# Reading a nanobody interface on a DUF7693 protein

The target is a DUF7693 domain-containing protein from Halopseudomonas, possibly just one domain of it. The site spans strands carrying Leu36, Glu40, Ile45, Leu62 and Gln68, along with loops around His24, Gly43 and Pro64.

Target sequence: MASARDVYQRLKDASLGVVVAHLHDHQRWRDVHSGLVAVEIDGWIVTLNKEAGALDYCAGCLLPDGQQLDSRAWAGRGTDPLELLSVWERARLEQTLAQL

Starting nanobody: EVQLQASGGGLVQAGGSLRLSCAASRSIDSFLLMGWYRQAPGKQRELVASIQRSGRTSYPDSVKGRFAISRDNAENTVYLQMNSLKPEDTAVYYCNTRDRDFAAFWGQGTQVTVSS

Backbone model:
């Protein structure tokens, strides 16, 4: 069963260069100030929210098989995939996203 | 609002081929995921093909190697090429789209009947 931990793993792998991440928007990551941005990582479409130019929270994802996980599964009662990242992993993720 | 129109269904003999079309009322370039589903009487609707905006595709084992999904952004249309059809592929086929906010839009179905 897919979970927040699976999303965290994809984000971590992308930050370490193990898998290639692709941006699904016309604008580059760094040019988006606020709003939802979709990033494809190894066939998972991960939707991340930016606020005031910074990575805010993970809104959820669409799996390759069409299944959906959204933030309601972890908001307030669980763990946001971004919260599972260490400070170093999160910094590397933001650096990786900025190249997109 | 997005309107989706699936077409191309029909009656075909086992081993035959059909190509389904799903025409969208607006640009499909903005959708993150488009898919084809099917539902036979008395069964749950199941995904048979999906295509991401990037072009990445996914198929369940039951149709892998026989079905191919593709998209034509200029025509705002998604296709499902179905080859080596079997009687168990008989179903109503639906297309849908998904966006970053997870909203889903469904088309009306098109009947595919595979005779032995």
């Amino acid at each position: 069963m897919a979970s927040a931990r699976d999303v965290y793993q994809r984000l971590k792998d992308a930050s370490l260069g193990v898998v290639v991440a692709h941006l699904h928007d016309h604008q580059r990551w760094r040019d988006v100030h606020s709003g939802l941005v979709a990033v494809e990582i190894d066939g998972w479409i991960v939707t991340l929210n930016k606020e005031a130019g910074a990575l805010d929270y993970c809104a959820g994802c669409l799996l390759p098989d069409g299944q959906q996980l959204d933030s309601r599964a972890w908001a307030g009662r669980g763990t946001d995939p971004l919260e599972l990242l260490s400070v170093w992993e999160r910094a590397r993720l933001e650096q990786t996203l900025a190249q997109l | 609002e997005v309107q989706l129109q699936a077409s191309g269904g029909g009656l075909v003999q086992a081993g035959g081929s059909l190509r389904l079309s799903c025409a969208a009322s607006r640009s499909i370039d903005s959708f993150l995921l488009m898919g084809w589903y099917r539902q036979a009487p008395g069964k749950q609707r199941e995904l048979v093909a999906s295509i991401q905006r990037s072009g990445r595709t996914s198929y369940p084992d039951s149709v892998k190697g026989r079905f191919a999904i593709s998209r034509d952004n200029a025509e705002n249309t998604v296709y499902l090429q179905m080859n080596s059809l079997k009687p168990e592929d008989t179903a109503v086929y639906y297309c849908n789209t998904r966006d970053r906010d997870f909203a889903a839009f469904w088309g009306q179905g098109t009947q595919v009947t595979v005779s032995s």

Every structure and outcome here comes from computation, not from a binding measurement. Numbering runs sequentially along each chain rather than following an antibody scheme. Mutations always belong to the binder, and each mutant is compared with the working design, the best one so far.

## Across the three binding loops

What happens with D29S in CDR1 and R56N in CDR2?

Result: Computed binding goes down. Binder Asp29 had no steady contact, while Arg56 formed a salt bridge with target Glu40 and lay against Gly43. Short, neutral asparagine cannot replace that charge pair, but the mutant has no reliable pose to confirm this explanation.

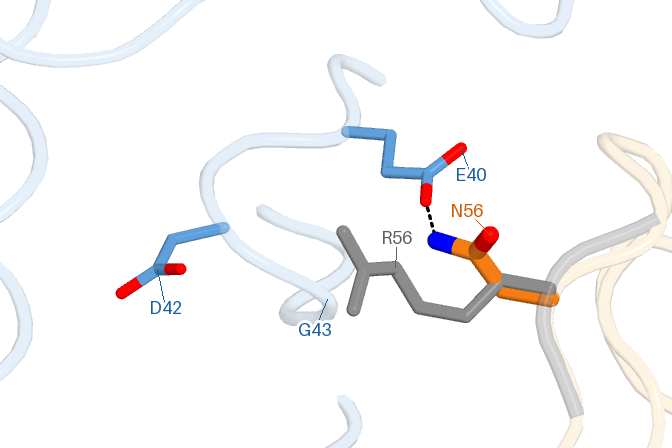
R56N near target Glu40, Asp42 and Gly43, with the old side chain gray, the new one orange and target residues blue. The close-ups each come from a single predicted structure, whose polar contacts are dashed; a bond that most other predictions lack is treated as absent in the text.

How does the binder respond to S54N in CDR2 with R98K in CDR3?

Result: Predicted affinity is lower. Binder Ser54 hydrogen-bonded to target Glu40, and Arg98 rested on target Leu62 while bonding to Gln68 and the Gly66 backbone. Lysine keeps the charge but offers fewer bonding directions. With the new pose uncertain, either mutation could be responsible.

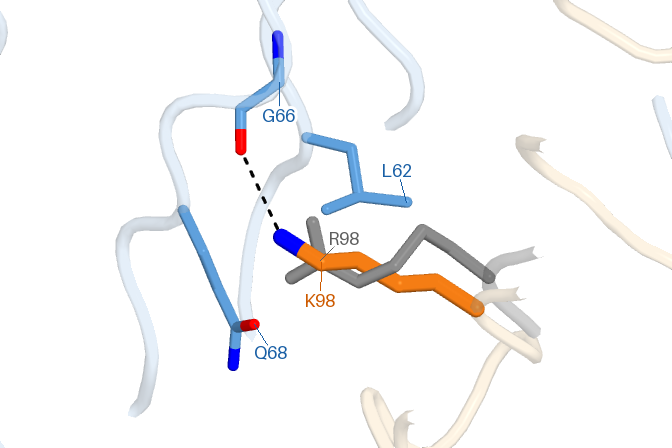
R98K beside target Leu62, Gly66 and Gln68.

What do two CDR2 tyrosines, R56Y and S58Y, do?

Result: The pair is predicted to stabilize the complex and becomes part of the working design. Binder Tyr56 gives up the salt bridge but covers target Gly43 and Pro64. Tyr58 reaches target Asp65 as well as Pro64, which serine already touched. Flat rings plausibly suit the exposed glycine and proline, though the two share the credit. Binder Asp29 also gains a hydrogen bond to target His26.

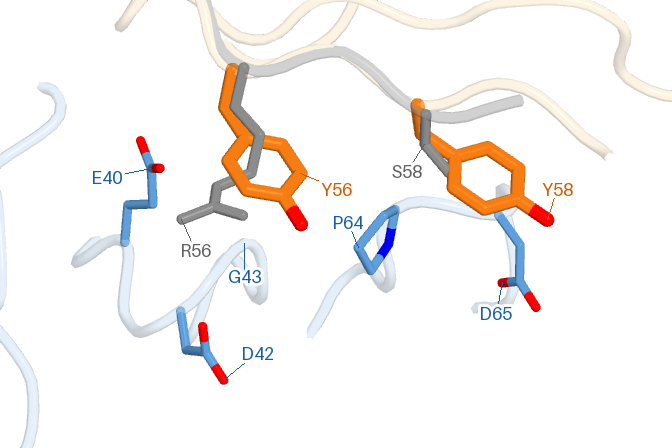
R56Y and S58Y with target Glu40, Gly43, Pro64 and Asp65.

## CDR3 and the target strands

What follows from D29E in CDR1 with F102P in CDR3?

Result: Computed binding drops sharply, and no dependable pose emerges. Binder Asp29 had bonded to target His26, and Phe102 had spread over target Ala59 through Leu62, Gln68 and Asp70. Proline probably covers too little of that surface and may distort the loop.

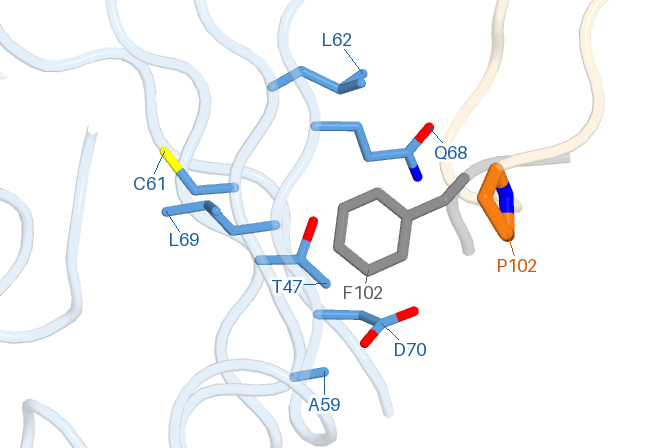
F102P among target Ala59, Cys61, Leu62 and Gln68.

And if D29E is paired with F102S?

Result: Predicted affinity is far lower, again without a trustworthy pose. Serine lacks both proline's backbone constraint and phenylalanine's broad face, so losing the ring is a likely common cause. However, both mutants also carry D29E.

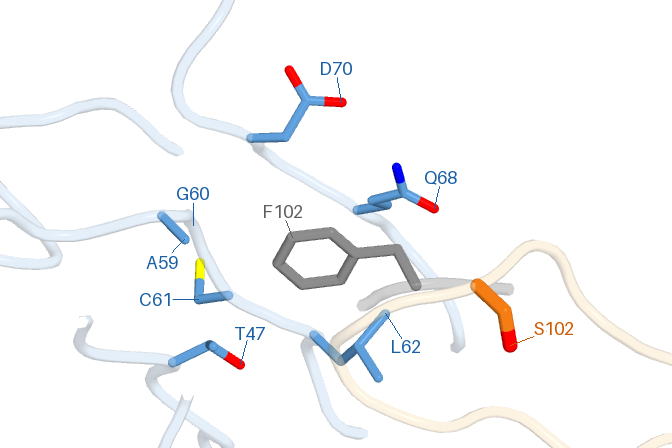
F102S, laid onto the earlier design's pose, near target Ala59, Gly60, Cys61 and Leu62.

What about replacing two CDR3 aspartates, with D99T and D101V?

Result: This is predicted to destabilize the complex. Binder Asp99 and Asp101 only grazed target Leu62 and Leu36, respectively. Thr99 makes no steady contact, while Val101 meets target Cys61. Binder Tyr56 gains target Asp42, but Asp29 and Arg53 lose target His26, and Leu32 loses target Ala38. The aspartates may help hold the binding geometry indirectly.

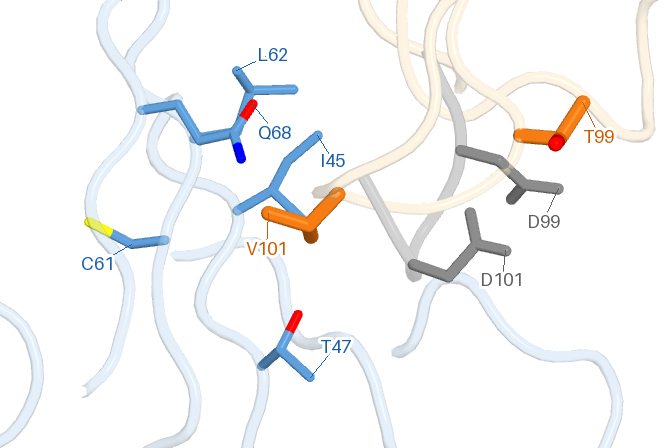
D99T and D101V near target Cys61, Leu62 and Gln68, with the old binder laid onto the new pose.

## CDR2 and the Glu40 to Ile45 stretch

What does removing a hydroxyl with Y56F do?

Result: Computed binding is essentially unchanged, and tyrosine stays. Phenylalanine covers the same target Gly43 and Pro64, suggesting that the ring does the work.

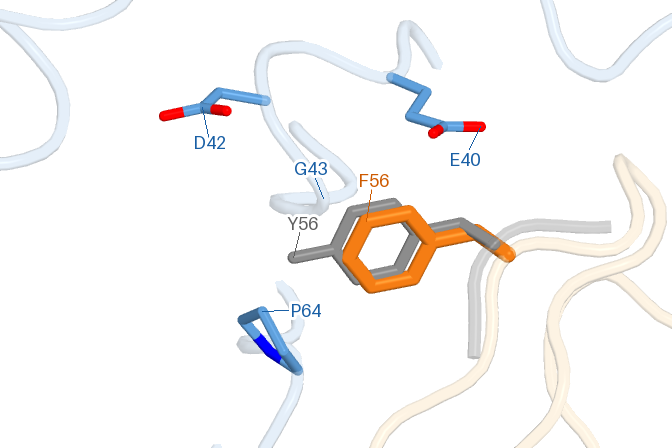
Y56F beside target Glu40, Asp42, Gly43 and Pro64.

How does Q52Y in CDR2 fare with R100K in CDR3?

Result: Predicted affinity holds about level, and neither mutation is kept. Like glutamine, binder Tyr52 touches target Glu40 and Ile45 and bonds to the Gly43 backbone. Lys100 preserves arginine's salt bridge to target Asp25 and its bonds to Leu36 and Thr47. Gains and losses elsewhere appear to balance.

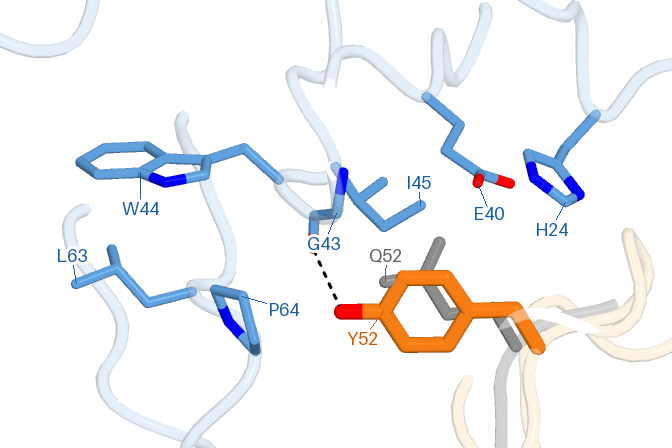
Q52Y among target Glu40, Gly43 and Ile45.

What comes of Q52R and S54G, both in CDR2?

Result: They are predicted to destabilize the complex severely, and the pose is unresolved. Arginine might seem a natural partner for target Glu40, but it may not fit where glutamine did. Glycine also removes the binder hydroxyl that bonded to Glu40 and makes the loop more flexible. The effects cannot be separated.

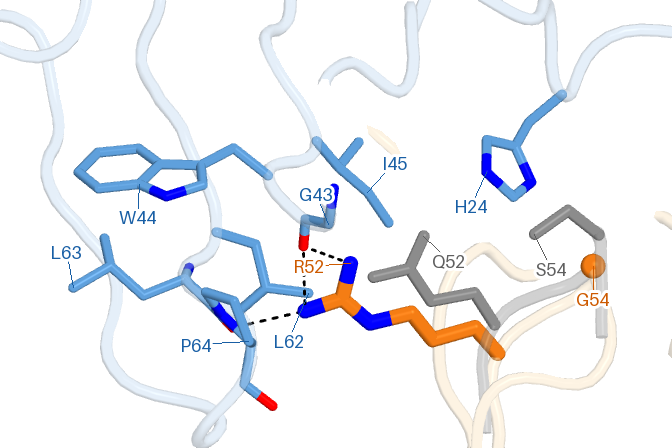
Q52R and S54G near target His24, Gly43 and Ile45.

What if that glutamine is trimmed, with Q52A alone?

Result: Computed binding goes up, and the mutation is carried forward. Alanine loses the bond to target Gly43 and only brushes Glu40 and Ile45. Yet binder Ser54 gains a backbone bond to Glu40 and contact with target His22, and Leu33 reaches target Ile45. The smaller residue seems to let its neighbors settle differently, outweighing hydrogen bonds lost by binder Asp29 and Arg53.

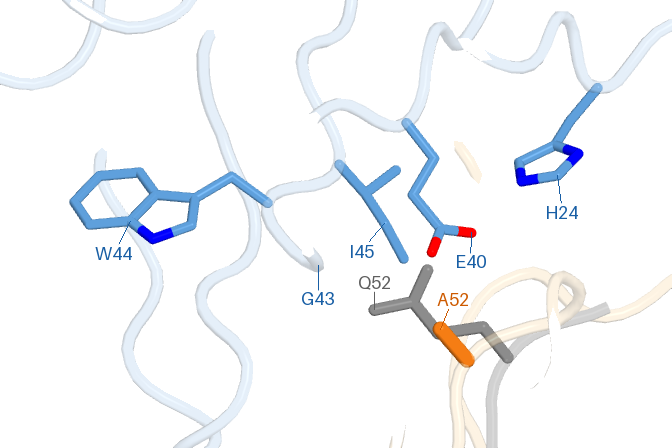
Q52A beside target Glu40, Gly43 and Ile45.

## The CDR3 face and its CDR2 neighbors

How does a larger ring, F102W, behave in CDR3?

Result: Predicted affinity is lower. Tryptophan reaches target Leu69 and Asp70 but leaves Thr47 and Ala59, and binder Arg100 loses target Leu36 and Thr47. The extra bulk probably shifts the loop.

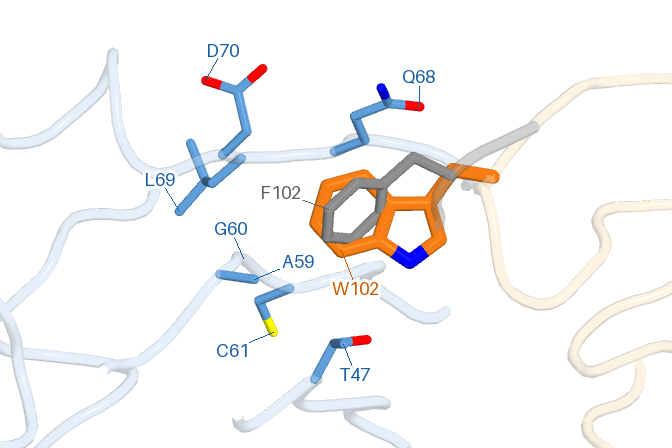
F102W among target Thr47, Ala59, Leu69 and Asp70.

What about two CDR3 lysines, R100K and F102K?

Result: Computed binding goes down. Binder Lys100 keeps none of arginine's steady contacts, including the salt bridge to target Asp25. Of phenylalanine's partners, Lys102 retains only target Gln68. A flexible, charged chain is probably a poor cover for this largely nonpolar patch.

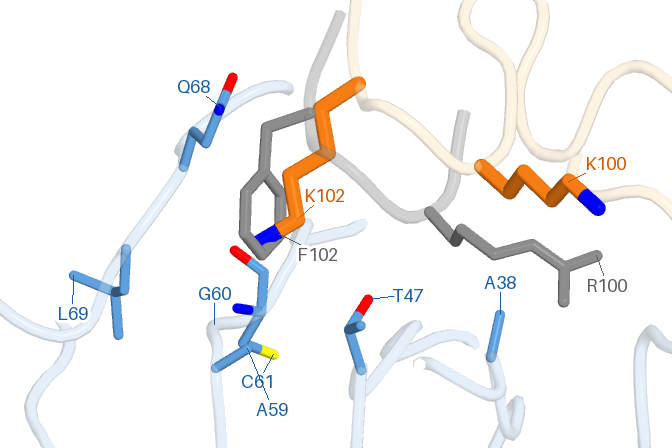
R100K and F102K near target Thr47, Ala59, Cys61 and Gln68.

What do histidines do, as Y56H in CDR2 and R98H in CDR3?

Result: Predicted affinity is much lower. Binder His56 keeps target Gly43 but loses Asp42 and Pro64, while His98 keeps target Leu62 but loses the bond to Gln68. Binder Arg100 also lets go of target Leu36 and Thr47. Both histidines may simply lack the reach.

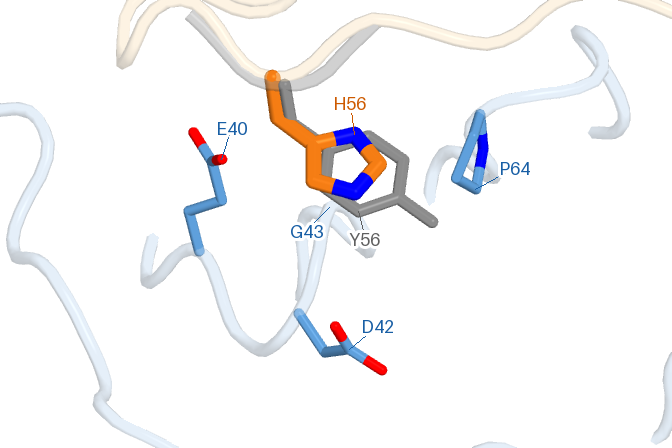
Y56H beside target Asp42, Gly43 and Pro64.

## Around target His24 and Glu40

How do the adjacent CDR2 mutations A52T and R53P perform?

Result: Computed binding rises strongly, and both enter the working design. Binder Thr52 hydrogen-bonds to target Glu40 and fits against Gly43. Pro53 loses arginine's bond to target His24 but still rests against it, and binder Leu33 gains target Leu62. A compact hydrogen-bond donor and a stiffer loop could both contribute.

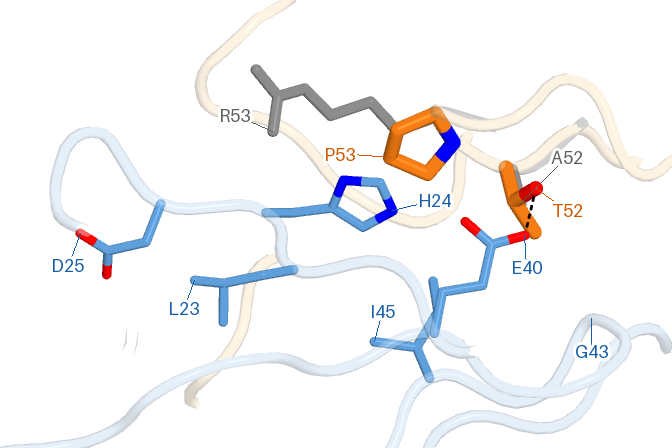
A52T and R53P with target His24, Glu40 and Gly43.

What is the effect of S50A in CDR2 with R100K in CDR3?

Result: The pair is predicted to destabilize the complex. Binder Ala50 cannot make serine's bond to the target Pro64 backbone. Lys100 holds target Leu36 and Thr47 but loses the His24 bond and the Asp25 salt bridge. Lysine thus seems a less dependable partner for Asp25 than arginine, though it was never tested alone.

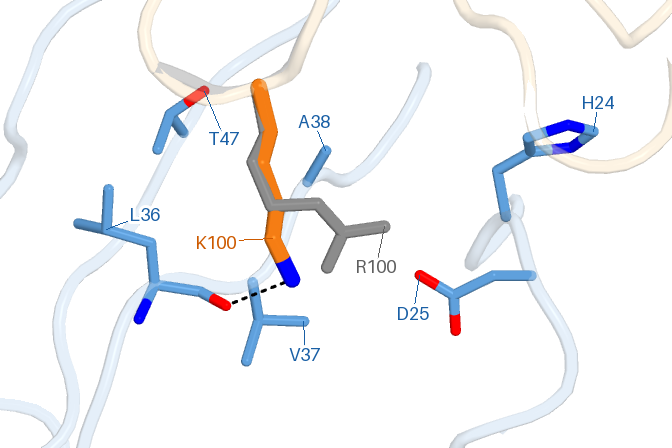
R100K near target His24, Asp25, Leu36 and Thr47.

What happens when CDR2 takes on P53Y and Y56W?

Result: Predicted affinity falls. Binder Tyr53 still meets target His24, and Trp56 still covers target Asp42, Gly43 and Pro64. These contacts do not explain the decline, though losing proline's rigidity might.

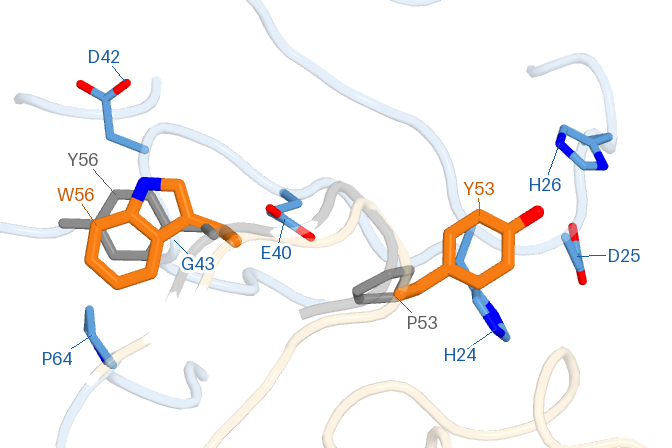
P53Y and Y56W near target His24, Asp42, Gly43 and Pro64.

What does T52I do in CDR2?

Result: Computed binding goes down steeply. Isoleucine adds contact with target Ile45 but cannot hydrogen-bond to Glu40. Binder Ser54 loses its backbone bond to Glu40 and contact with target His22, and Tyr56 loses target Asp42. Since alanine and tyrosine were both tolerated earlier, the trouble is probably branched bulk with no polar group beside the target's carboxylate.

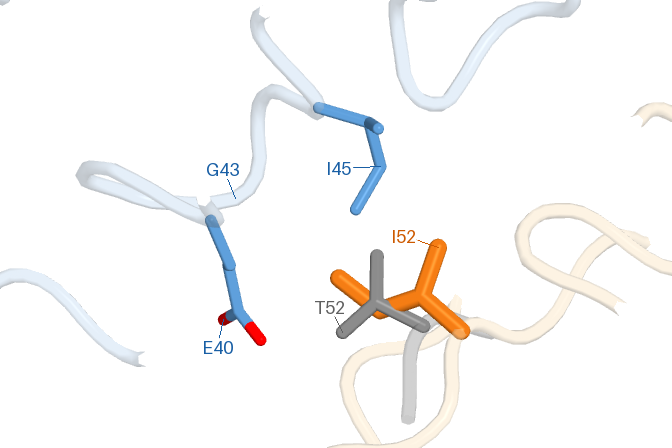
T52I beside target Glu40, Gly43 and Ile45.

## What the target wants

The best design carries Q52T, R53P, R56Y and S58Y. Its predicted affinity is far higher than at the start, and its interface is modelled with confidence.

Final nanobody: EVQLQASGGGLVQAGGSLRLSCAASRSIDSFLLMGWYRQAPGKQRELVASITPSGYTYYPDSVKGRFAISRDNAENTVYLQMNSLKPEDTAVYYCNTRDRDFAAFWGQGTQVTVSS

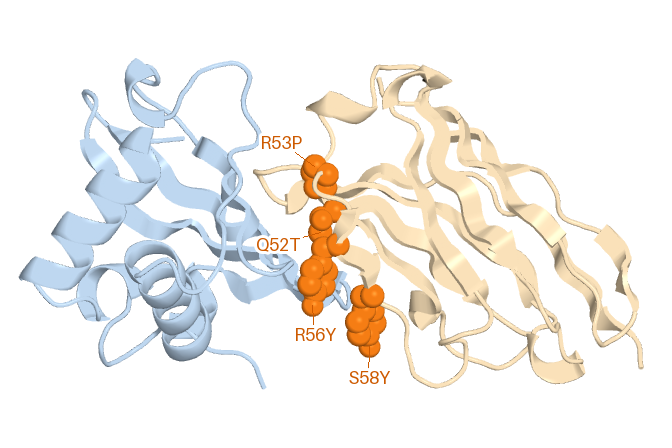
The final complex, with the target pale blue, the binder pale orange and side chains that differ from the start as orange spheres.

In CDR2, the predictions favor small hydroxyl residues, Thr52 and Ser54, facing target Glu40, with Pro53 against target His24. They favor tyrosine or phenylalanine at binder position 56 and tyrosine at 58 around target Gly43 and Pro64, with Ser50 bonding to the Pro64 backbone.

In CDR3, they favor Phe102 over the target's Ala59 to Leu62 strand, Arg98 reaching target Gln68, and Arg100 pairing with target Asp25. Binder Leu32 and Leu33, never mutated, supply nonpolar contact around target Ile45.

The clearest things to avoid, by these predictions, are isoleucine at binder position 52 and tryptophan at 102. Paired mutations also argue, less directly, against removing the ring at 102, shortening the arginines, or replacing the aspartates at 99 and 101.